# A nanobody against a Microlunatus Fido domain protein

The target is a Fido domain-containing protein from Microlunatus, and the sequence shown may be just one domain of it.

Target sequence: MTLRDPGLLAGALARPATWAFGTEVYPGLHTKAAALCDAINHSHPLIDGNKRLSWVLTVLFYRRNGHDLATTPDDGEKFVLSVAAGHRELADIASWLEKHSHELPA

The binder is a nanobody, a single antibody domain with three variable loops (CDR1, CDR2 and CDR3) on a framework.

Starting binder sequence: QVQLQESGGGLVQAGGSLRLSCAASGRTSSITAVGWFRQAPGKEREFVAAINLIGGSTNYADSVKGRFTISRDNAKNTVYLQMNSLKPEDTAVYYCAAASIESSGGLPDYWGQGTQVTVSS

Predicted complex (target, then binder):
């Protein structure tokens, strides 16, 4: 993987924690995951491999928060392609991720 | 580009109510939050209220909590500020502002031209 712009990657990683006018822009786990996935696919911090990066980072985001994605690699790839193509609103991304995630045992 | 247009300002007696509207046009899909600011003569512009367009959470300045309510109508790309129990110190020009996905630090990217609210004693 080759970074096109480290600032774009840093910006995308920071997006879930964004505040505006004293309001949390992306409230809740699944909305934050959606914001991360969306940001990577649309800011293109890598020369290529941004779709794969977005999936890996989304999985890692869930795991850091005690969750995992319960889907096949094929379904995950189809999902990320739909995000990158601009076919999904953020709420739809969050809903899909919620349906396909589950809490990990303690 | 996003354009914001305020309406609903006017003259009202103390204790009265007004509802301000902020209609957004242009590339509105990138807007994540809308807020109201106000500026009285000789004073700095100050925050009044804001609403997050993604999760619907709100924030209010202490001076307006319990009296003002911000809400939205996504079908019309319009945000409202219901102002109740108005006081003379609420007299100001009220500005609508919006932050986009691309804004840095959550600062406003877009501003309306303002609408005058005058509260008489």
């Amino acid at each position: 993987m080759t970074l096109r712009d480290p600032g774009l990657l840093a910006g995308a990683l920071a997006r879930p924690a964004t505040w505006a006018f004293g309001t949390e822009v992306y409230p809740g786990l699944h909305t934050k995951a959606a914001a991360l996935c969306d940001a990577i696919n649309h800011s293109h911090p890598l020369i290529d491999g941004n779709k794969r990066l977005s999936w890996v980072l989304t999985v890692l985001f869930y795991r850091r928060n005690g969750h995992d994605l319960a889907t096949t690699p094929d379904d995950g790839e189809k999902f990320v392609l739909s995000v990158a193509a601009g076919h999904r609103e953020l709420a739809d991304i969050a809903s899909w991720l919620e349906k396909h995630s589950h809490e990990l045992p303690a | 580009q996003v354009q914001l247009q305020e309406s609903g300002g006017g003259l009202v007696q103390a204790g009265g109510s007004l509802r301000l509207s902020c209609a957004a046009s242009g590339r509105t899909s990138s807007i994540t939050a809308v807020g109201w600011f106000r500026q009285a003569p000789g004073k700095e512009r100050e925050f009044v209220a804001a609403i997050n367009l993604i999760g619907g959470s709100t924030n209010y300045a202490d001076s307006v909590k319990g009296r003002f309510t911000i809400s939205r109508d996504n079908a019309k790309n319009t945000v409202y500020l219901q102002m109740n129990s108005l006081k003379p110190e609420d007299t100001a020009v009220y500005y609508c502002a919006a932050a986009s996905i691309e804004s840095s630090g959550g600062l406003p990217d877009y501003w309306g031209q303002g609408t005058q609210v005058t509260v008489s004693s």

The site is the target's loop from Thr18 to Pro27, together with Arg15, Thr31, Asp38 and Leu90 in nearby helices. Numbering runs sequentially along each chain and follows no antibody scheme. All structures and binding effects here are computed, and would need experiments to confirm them.

Each mutant makes one change to the binder and is compared with the baseline, the best design up to that point.

## CDR3 and CDR2 beside the target loop

Assume Gly106Phe is introduced in CDR3. Is binding to the target predicted to drop?

Prediction: Yes, it is predicted to drop. Gly106 only brushes the target's Trp19, Ala20 and Phe21. A phenyl ring could in principle pack against such aromatic neighbors, but the mutant cannot be placed on the target with confidence. The spot may lack room, or CDR3 may need glycine's flexible backbone.

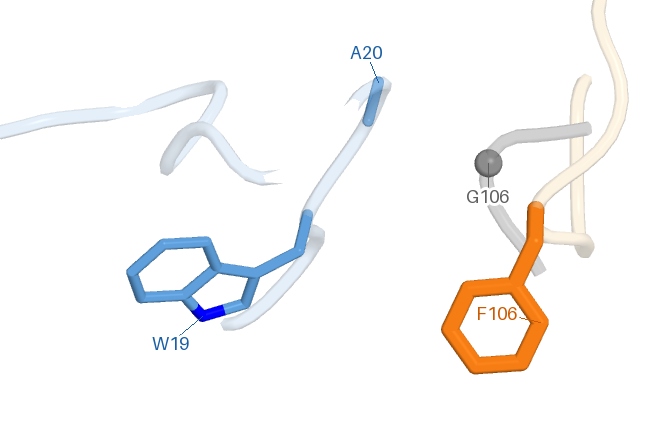
Gly106Phe near Trp19 and Ala20, with the old side chain in gray, the new one in orange and target residues in blue. In every panel, a dashed line is a polar contact in that particular model; the text counts only contacts that most of the models share.

Does Ser57Arg, in CDR2, strengthen binding to the target?

Prediction: No, modelled binding gets weaker. Ser57 lightly touches the target's Thr23 and Glu24. Arginine might seem a natural partner for that glutamate, yet no reliable bound structure emerges. Its long, charged side chain may fit poorly so close to the loop.

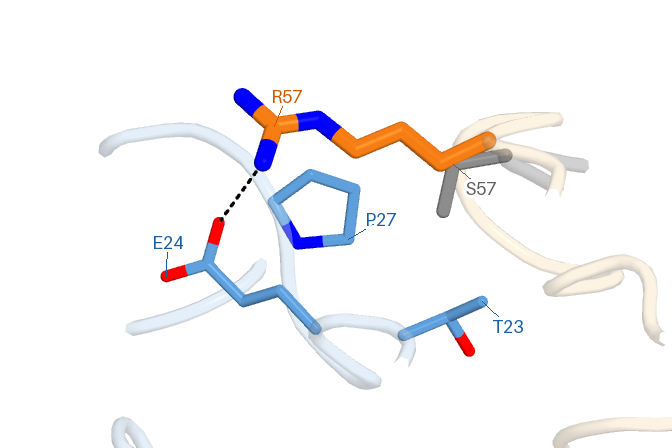
Ser57Arg with the target's Thr23, Glu24 and Pro27.

## Around the target's Phe21

What is the call on Ala98Ser, at the base of CDR3: keep, cut or indifferent?

Prediction: Cut; computed binding worsens. Ala98 has only marginal contact with the target's Phe21, and with serine the binding position becomes uncertain. So slight a contact does not explain the loss.

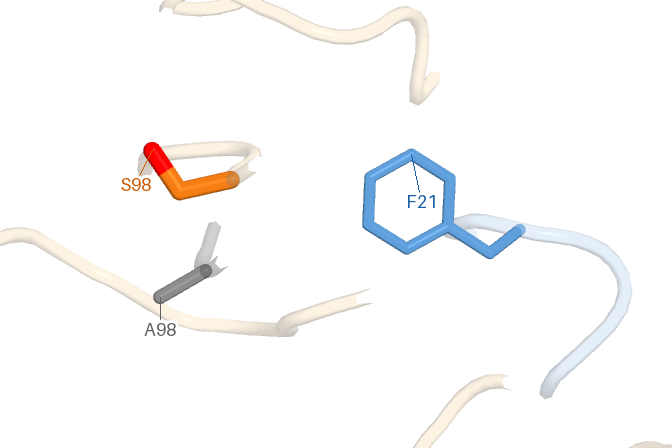
Ala98Ser with the target's Phe21.

Suppose CDR1 carries Gly35Ser. Is binding expected to fall?

Prediction: Yes, it is expected to fall. Gly35 grazes the target's Phe21, while the serine mutant has no dependable fit. Having no side chain, glycine may leave space for the ring that even a small polar group would intrude on.

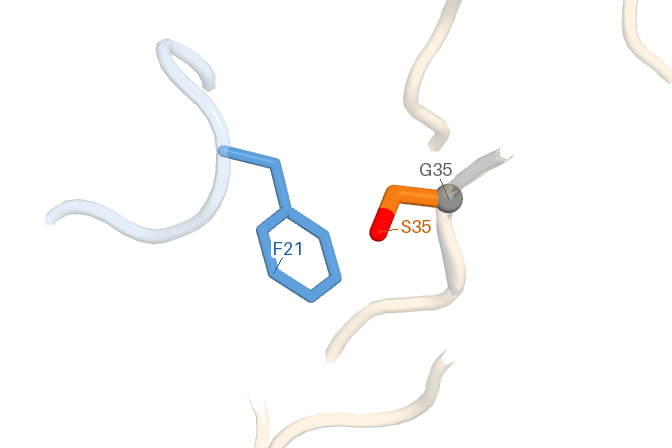
Gly35Ser laid onto the earlier design's pose, with the target's Phe21.

Does Ala97Thr, in CDR3, make the binder hold the target more tightly?

Prediction: No, the predicted hold weakens. Ala97 sits just within reach of the target's Phe21. Threonine adds a branch and a hydroxyl, and the modelled complex becomes unreliable. Either the bulk or the polarity could be unwelcome near the ring.

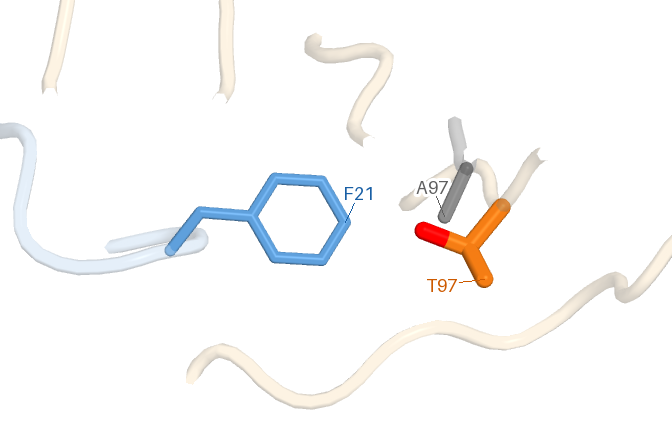
Ala97Thr with the target's Phe21.

Keep, cut or indifferent: where does Ala99Ser in CDR3 fall?

Prediction: Cut; binding is computed to worsen. The methyl group of Ala99 rests against the target's Phe21, and the serine version finds no convincing placement. Burying a hydroxyl costs energy unless it gains a hydrogen-bond partner, and a phenyl ring is a poor one. The baseline is still the starting design.

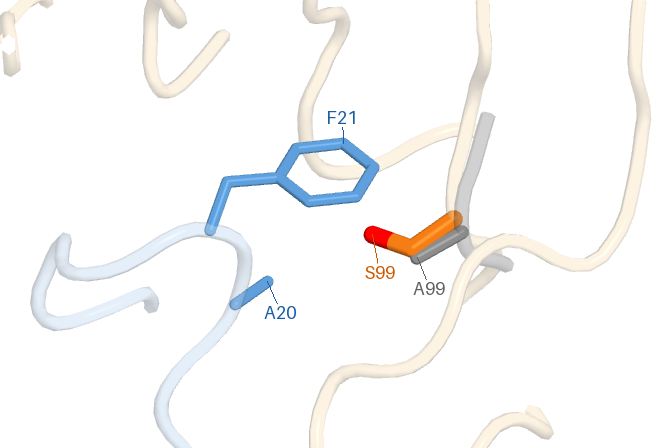
Ala99Ser with the target's Ala20 and Phe21.

## The edges of the site

Assume Gly55Ser is made in CDR2. Is binding predicted to decline?

Prediction: Yes, a decline is predicted. Gly55 barely reaches the target's Pro27, and with serine there the complex cannot be modelled with confidence. The contacts offer little explanation, though glycine can adopt turn shapes that strain other residues.

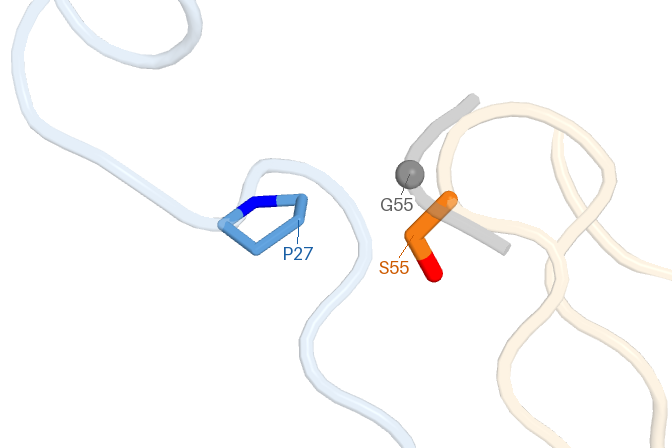
Gly55Ser with the target's Pro27.

Does Ile54Glu, in CDR2, strengthen binding?

Prediction: No, computed binding is weaker. Ile54 nestles against the target's Tyr26 and Leu90, a hydrophobic patch where loop meets helix. The glutamate mutant has no trustworthy bound arrangement. A charged group that prefers water is probably a poor substitute for isoleucine's compact, nonpolar shape.

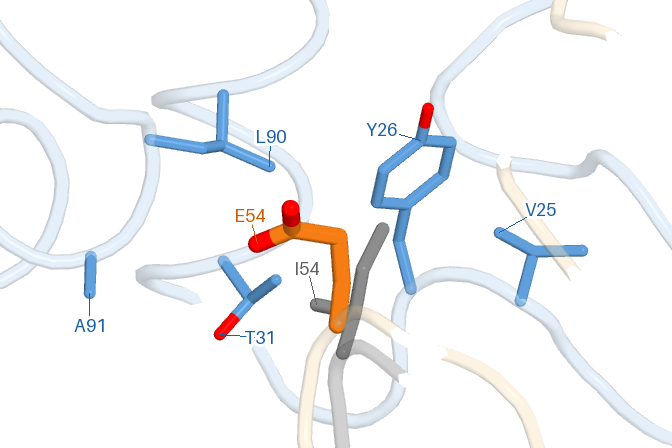
Ile54Glu with the target's Val25, Tyr26, Thr31, Leu90 and Ala91.

What is the call on Gly106Val in CDR3: keep, cut or indifferent?

Prediction: Cut; predicted binding worsens. Glycine's light contact with the target's Trp19, Ala20 and Phe21 again gives way to an uncertain complex. Valine is much smaller than phenylalanine, so the two results suggest that even modest bulk, or the loss of flexibility, is costly here.

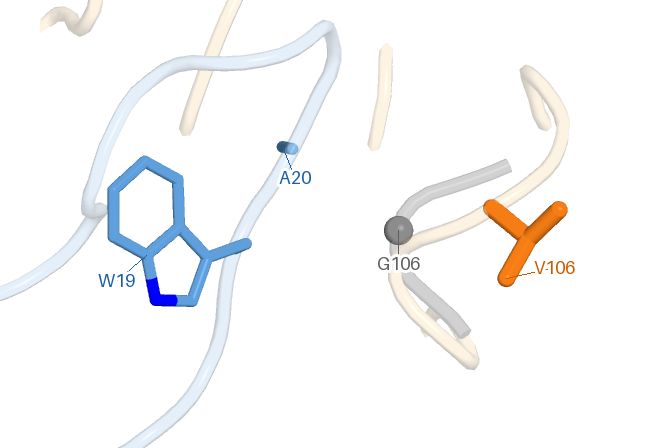
Gly106Val with the target's Trp19 and Ala20.

## CDR2 along the target loop

Suppose Ala50Gln is introduced. Is binding expected to drop?

Prediction: Yes, it is expected to drop. The binder's Ala50 lies against the target's Phe21, and the glutamine mutant cannot be positioned reliably. A longer, polar side chain probably competes for the space the ring occupies.

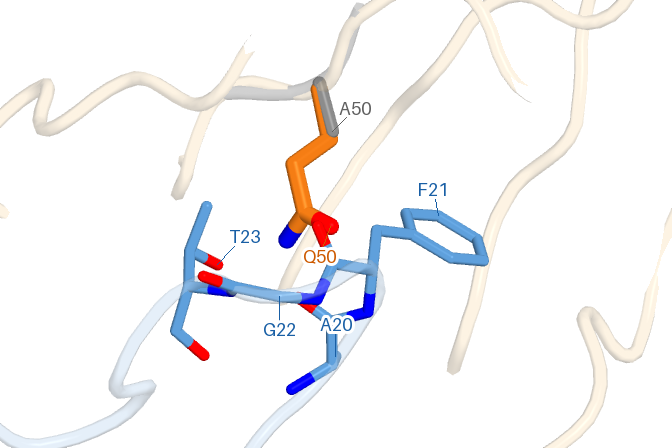
Ala50Gln laid onto the earlier design's pose, with the target's Ala20, Phe21, Gly22 and Thr23.

Does Asn59Thr tighten binding to the target?

Prediction: No, modelled binding loosens. The binder's Asn59 hydrogen-bonds to the backbone of the target's Phe21 and sits against Gly22. With threonine, no well-defined complex results. Threonine can also form hydrogen bonds, but its shorter side chain may not reach as far as the amide does.

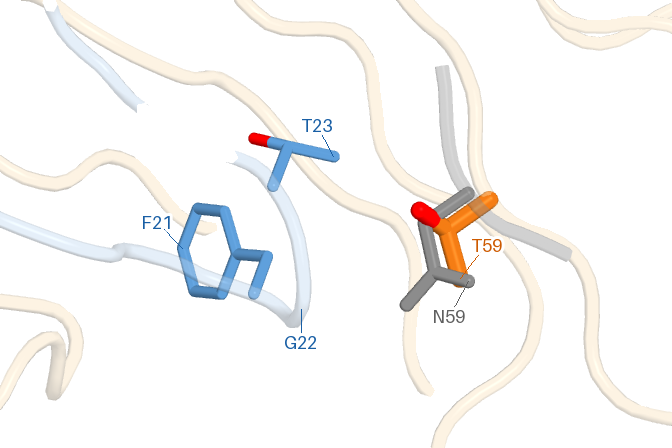
Asn59Thr with the target's Phe21, Gly22 and Thr23.

Is Ile54Tyr a keep, a cut or a matter of indifference?

Prediction: Cut; binding is predicted to worsen. Isoleucine's packing against the target's Tyr26 and Leu90 is replaced by a fit too uncertain to read. Together with the glutamate result, this suggests the patch favors a medium-sized aliphatic side chain, and that a large ring is no substitute.

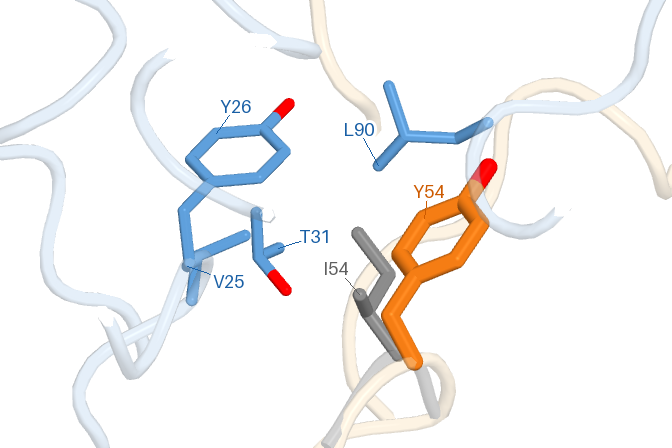
Ile54Tyr laid onto the earlier design's pose, with the target's Val25, Tyr26, Thr31 and Leu90.

Assume Ala50Pro is introduced. Is binding predicted to fall?

Prediction: Yes, it is predicted to fall. Alanine touches the target's Phe21, whereas the proline mutant has no credible placement. Proline is bulkier, restricts the backbone and lacks a backbone NH, so it may crowd the ring or distort the binder's strand. None of the changes so far is carried forward.

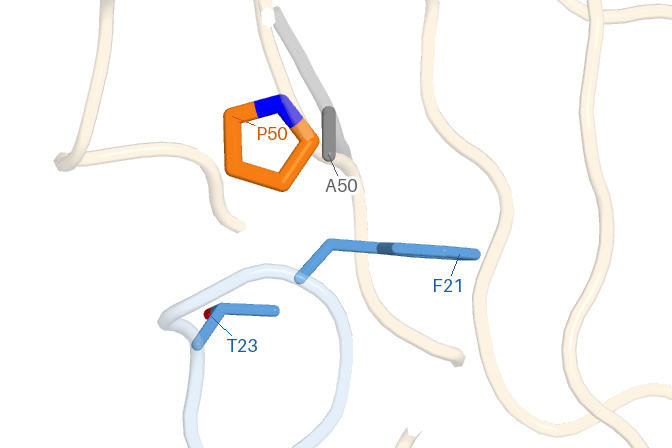
Ala50Pro with the target's Phe21 and Thr23.

Does Asn52Ser strengthen binding to the target?

Prediction: Yes, it strengthens computed binding. The binder's Asn52 hydrogen-bonds to the backbone of the target's Glu24 and Val25, and packs against Val25. Serine keeps the bond and the packing with Val25 but gives up the bond to Glu24.

The binder's Ser57 now bonds to that Glu24 backbone instead, and its Ile54 gains contact with Val25. The shorter side chain seems to let CDR2 settle closer to the target loop, so a residue can lose a contact while the interface as a whole gains. Asn52Ser joins the baseline.

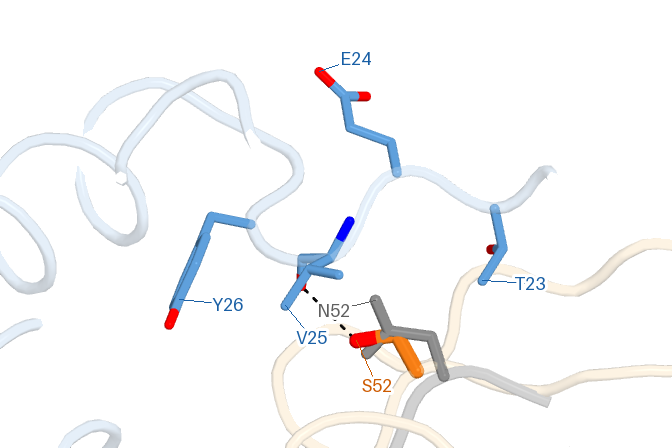
Asn52Ser with the target's Thr23, Glu24, Val25 and Tyr26.

What is the call on Ser57Thr: keep, cut or indifferent?

Prediction: Keep; modelled binding improves. In the baseline, the binder's Ser57 makes a backbone hydrogen bond to the target's Thr23 and also bonds to the backbone of Glu24. Threonine preserves both, adds a further hydrogen bond to Thr23 and packs against Pro27. Next door, the binder's Thr58 gains a backbone hydrogen bond to Thr23.

Unlike arginine, threonine retains a short reach and a hydroxyl, and its extra methyl plausibly supplies the contact with the proline ring. The baseline now carries Asn52Ser and Ser57Thr.

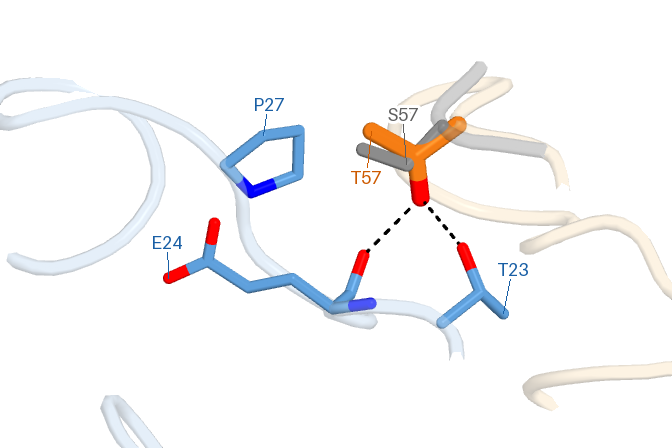
Ser57Thr with the target's Thr23, Glu24 and Pro27.

Suppose Ala50Gly is introduced. Is binding expected to drop?

Prediction: No, it is expected to rise. The binder's Ala50 packs against the target's Phe21, while glycine only skims Phe21 and Thr23. Across the pocket, the binder's Ala97 now packs against the ring.

Removing the methyl may let Phe21 sit deeper. That reading also fits the losses with the larger glutamine and proline, although those were made on the starting design. Ala50Gly is carried forward.

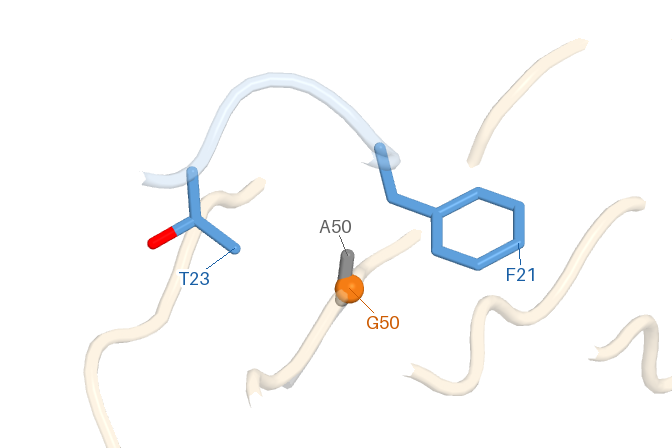
Ala50Gly with the target's Phe21 and Thr23.

## The resulting complex

The best design overall combines Ala50Gly, Asn52Ser and Ser57Thr, all in CDR2. Its predicted binding is far better than that of the starting design, though the modelled interface is only moderately confident.

Final binder sequence: QVQLQESGGGLVQAGGSLRLSCAASGRTSSITAVGWFRQAPGKEREFVAGISLIGGTTNYADSVKGRFTISRDNAKNTVYLQMNSLKPEDTAVYYCAAASIESSGGLPDYWGQGTQVTVSS

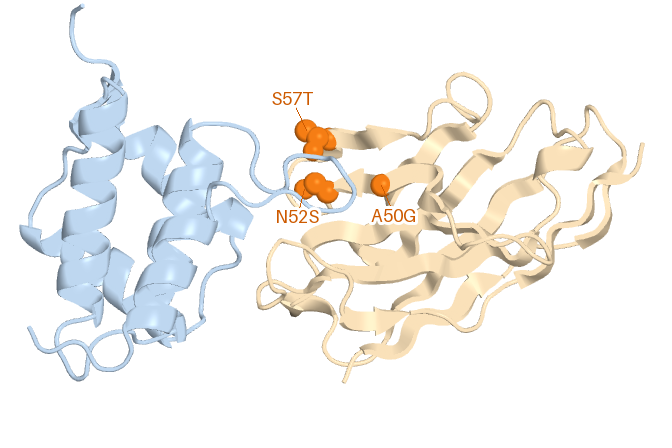
The whole final complex, with the target in pale blue, the binder in pale orange and the side chains that differ from the start as orange spheres.

## What this target wants from a binder

The predictions favor a roomy, nonpolar pocket for the target's Phe21. The binder lines it with Ala33, Ala97, Ala99 and Pro108, plus the framework's Phe37 and Phe47. Glycines at 35 and 50 appear to leave the ring space.

Along the target's loop from Phe21 to Val25, the predictions favor short polar side chains that hydrogen-bond to exposed backbone. The binder's Ser52 meets Val25, Thr57 meets Thr23 and Glu24, and Asn59 meets Phe21, while the backbone of Thr58 also bonds to Thr23. Beside them, the binder's aliphatic Ile54 covers the target's Val25, Tyr26 and Leu90. Its Ile101 touches the target's Arg15, though no mutant tests that contact.

The predictions disfavor added bulk or hydroxyls around the Phe21 pocket, glutamate or tyrosine at binder position 54, arginine at 57 and threonine at 59. They also favor leaving the binder's Gly55 and Gly106 alone, since a residue that hardly touches the target is not necessarily free to change.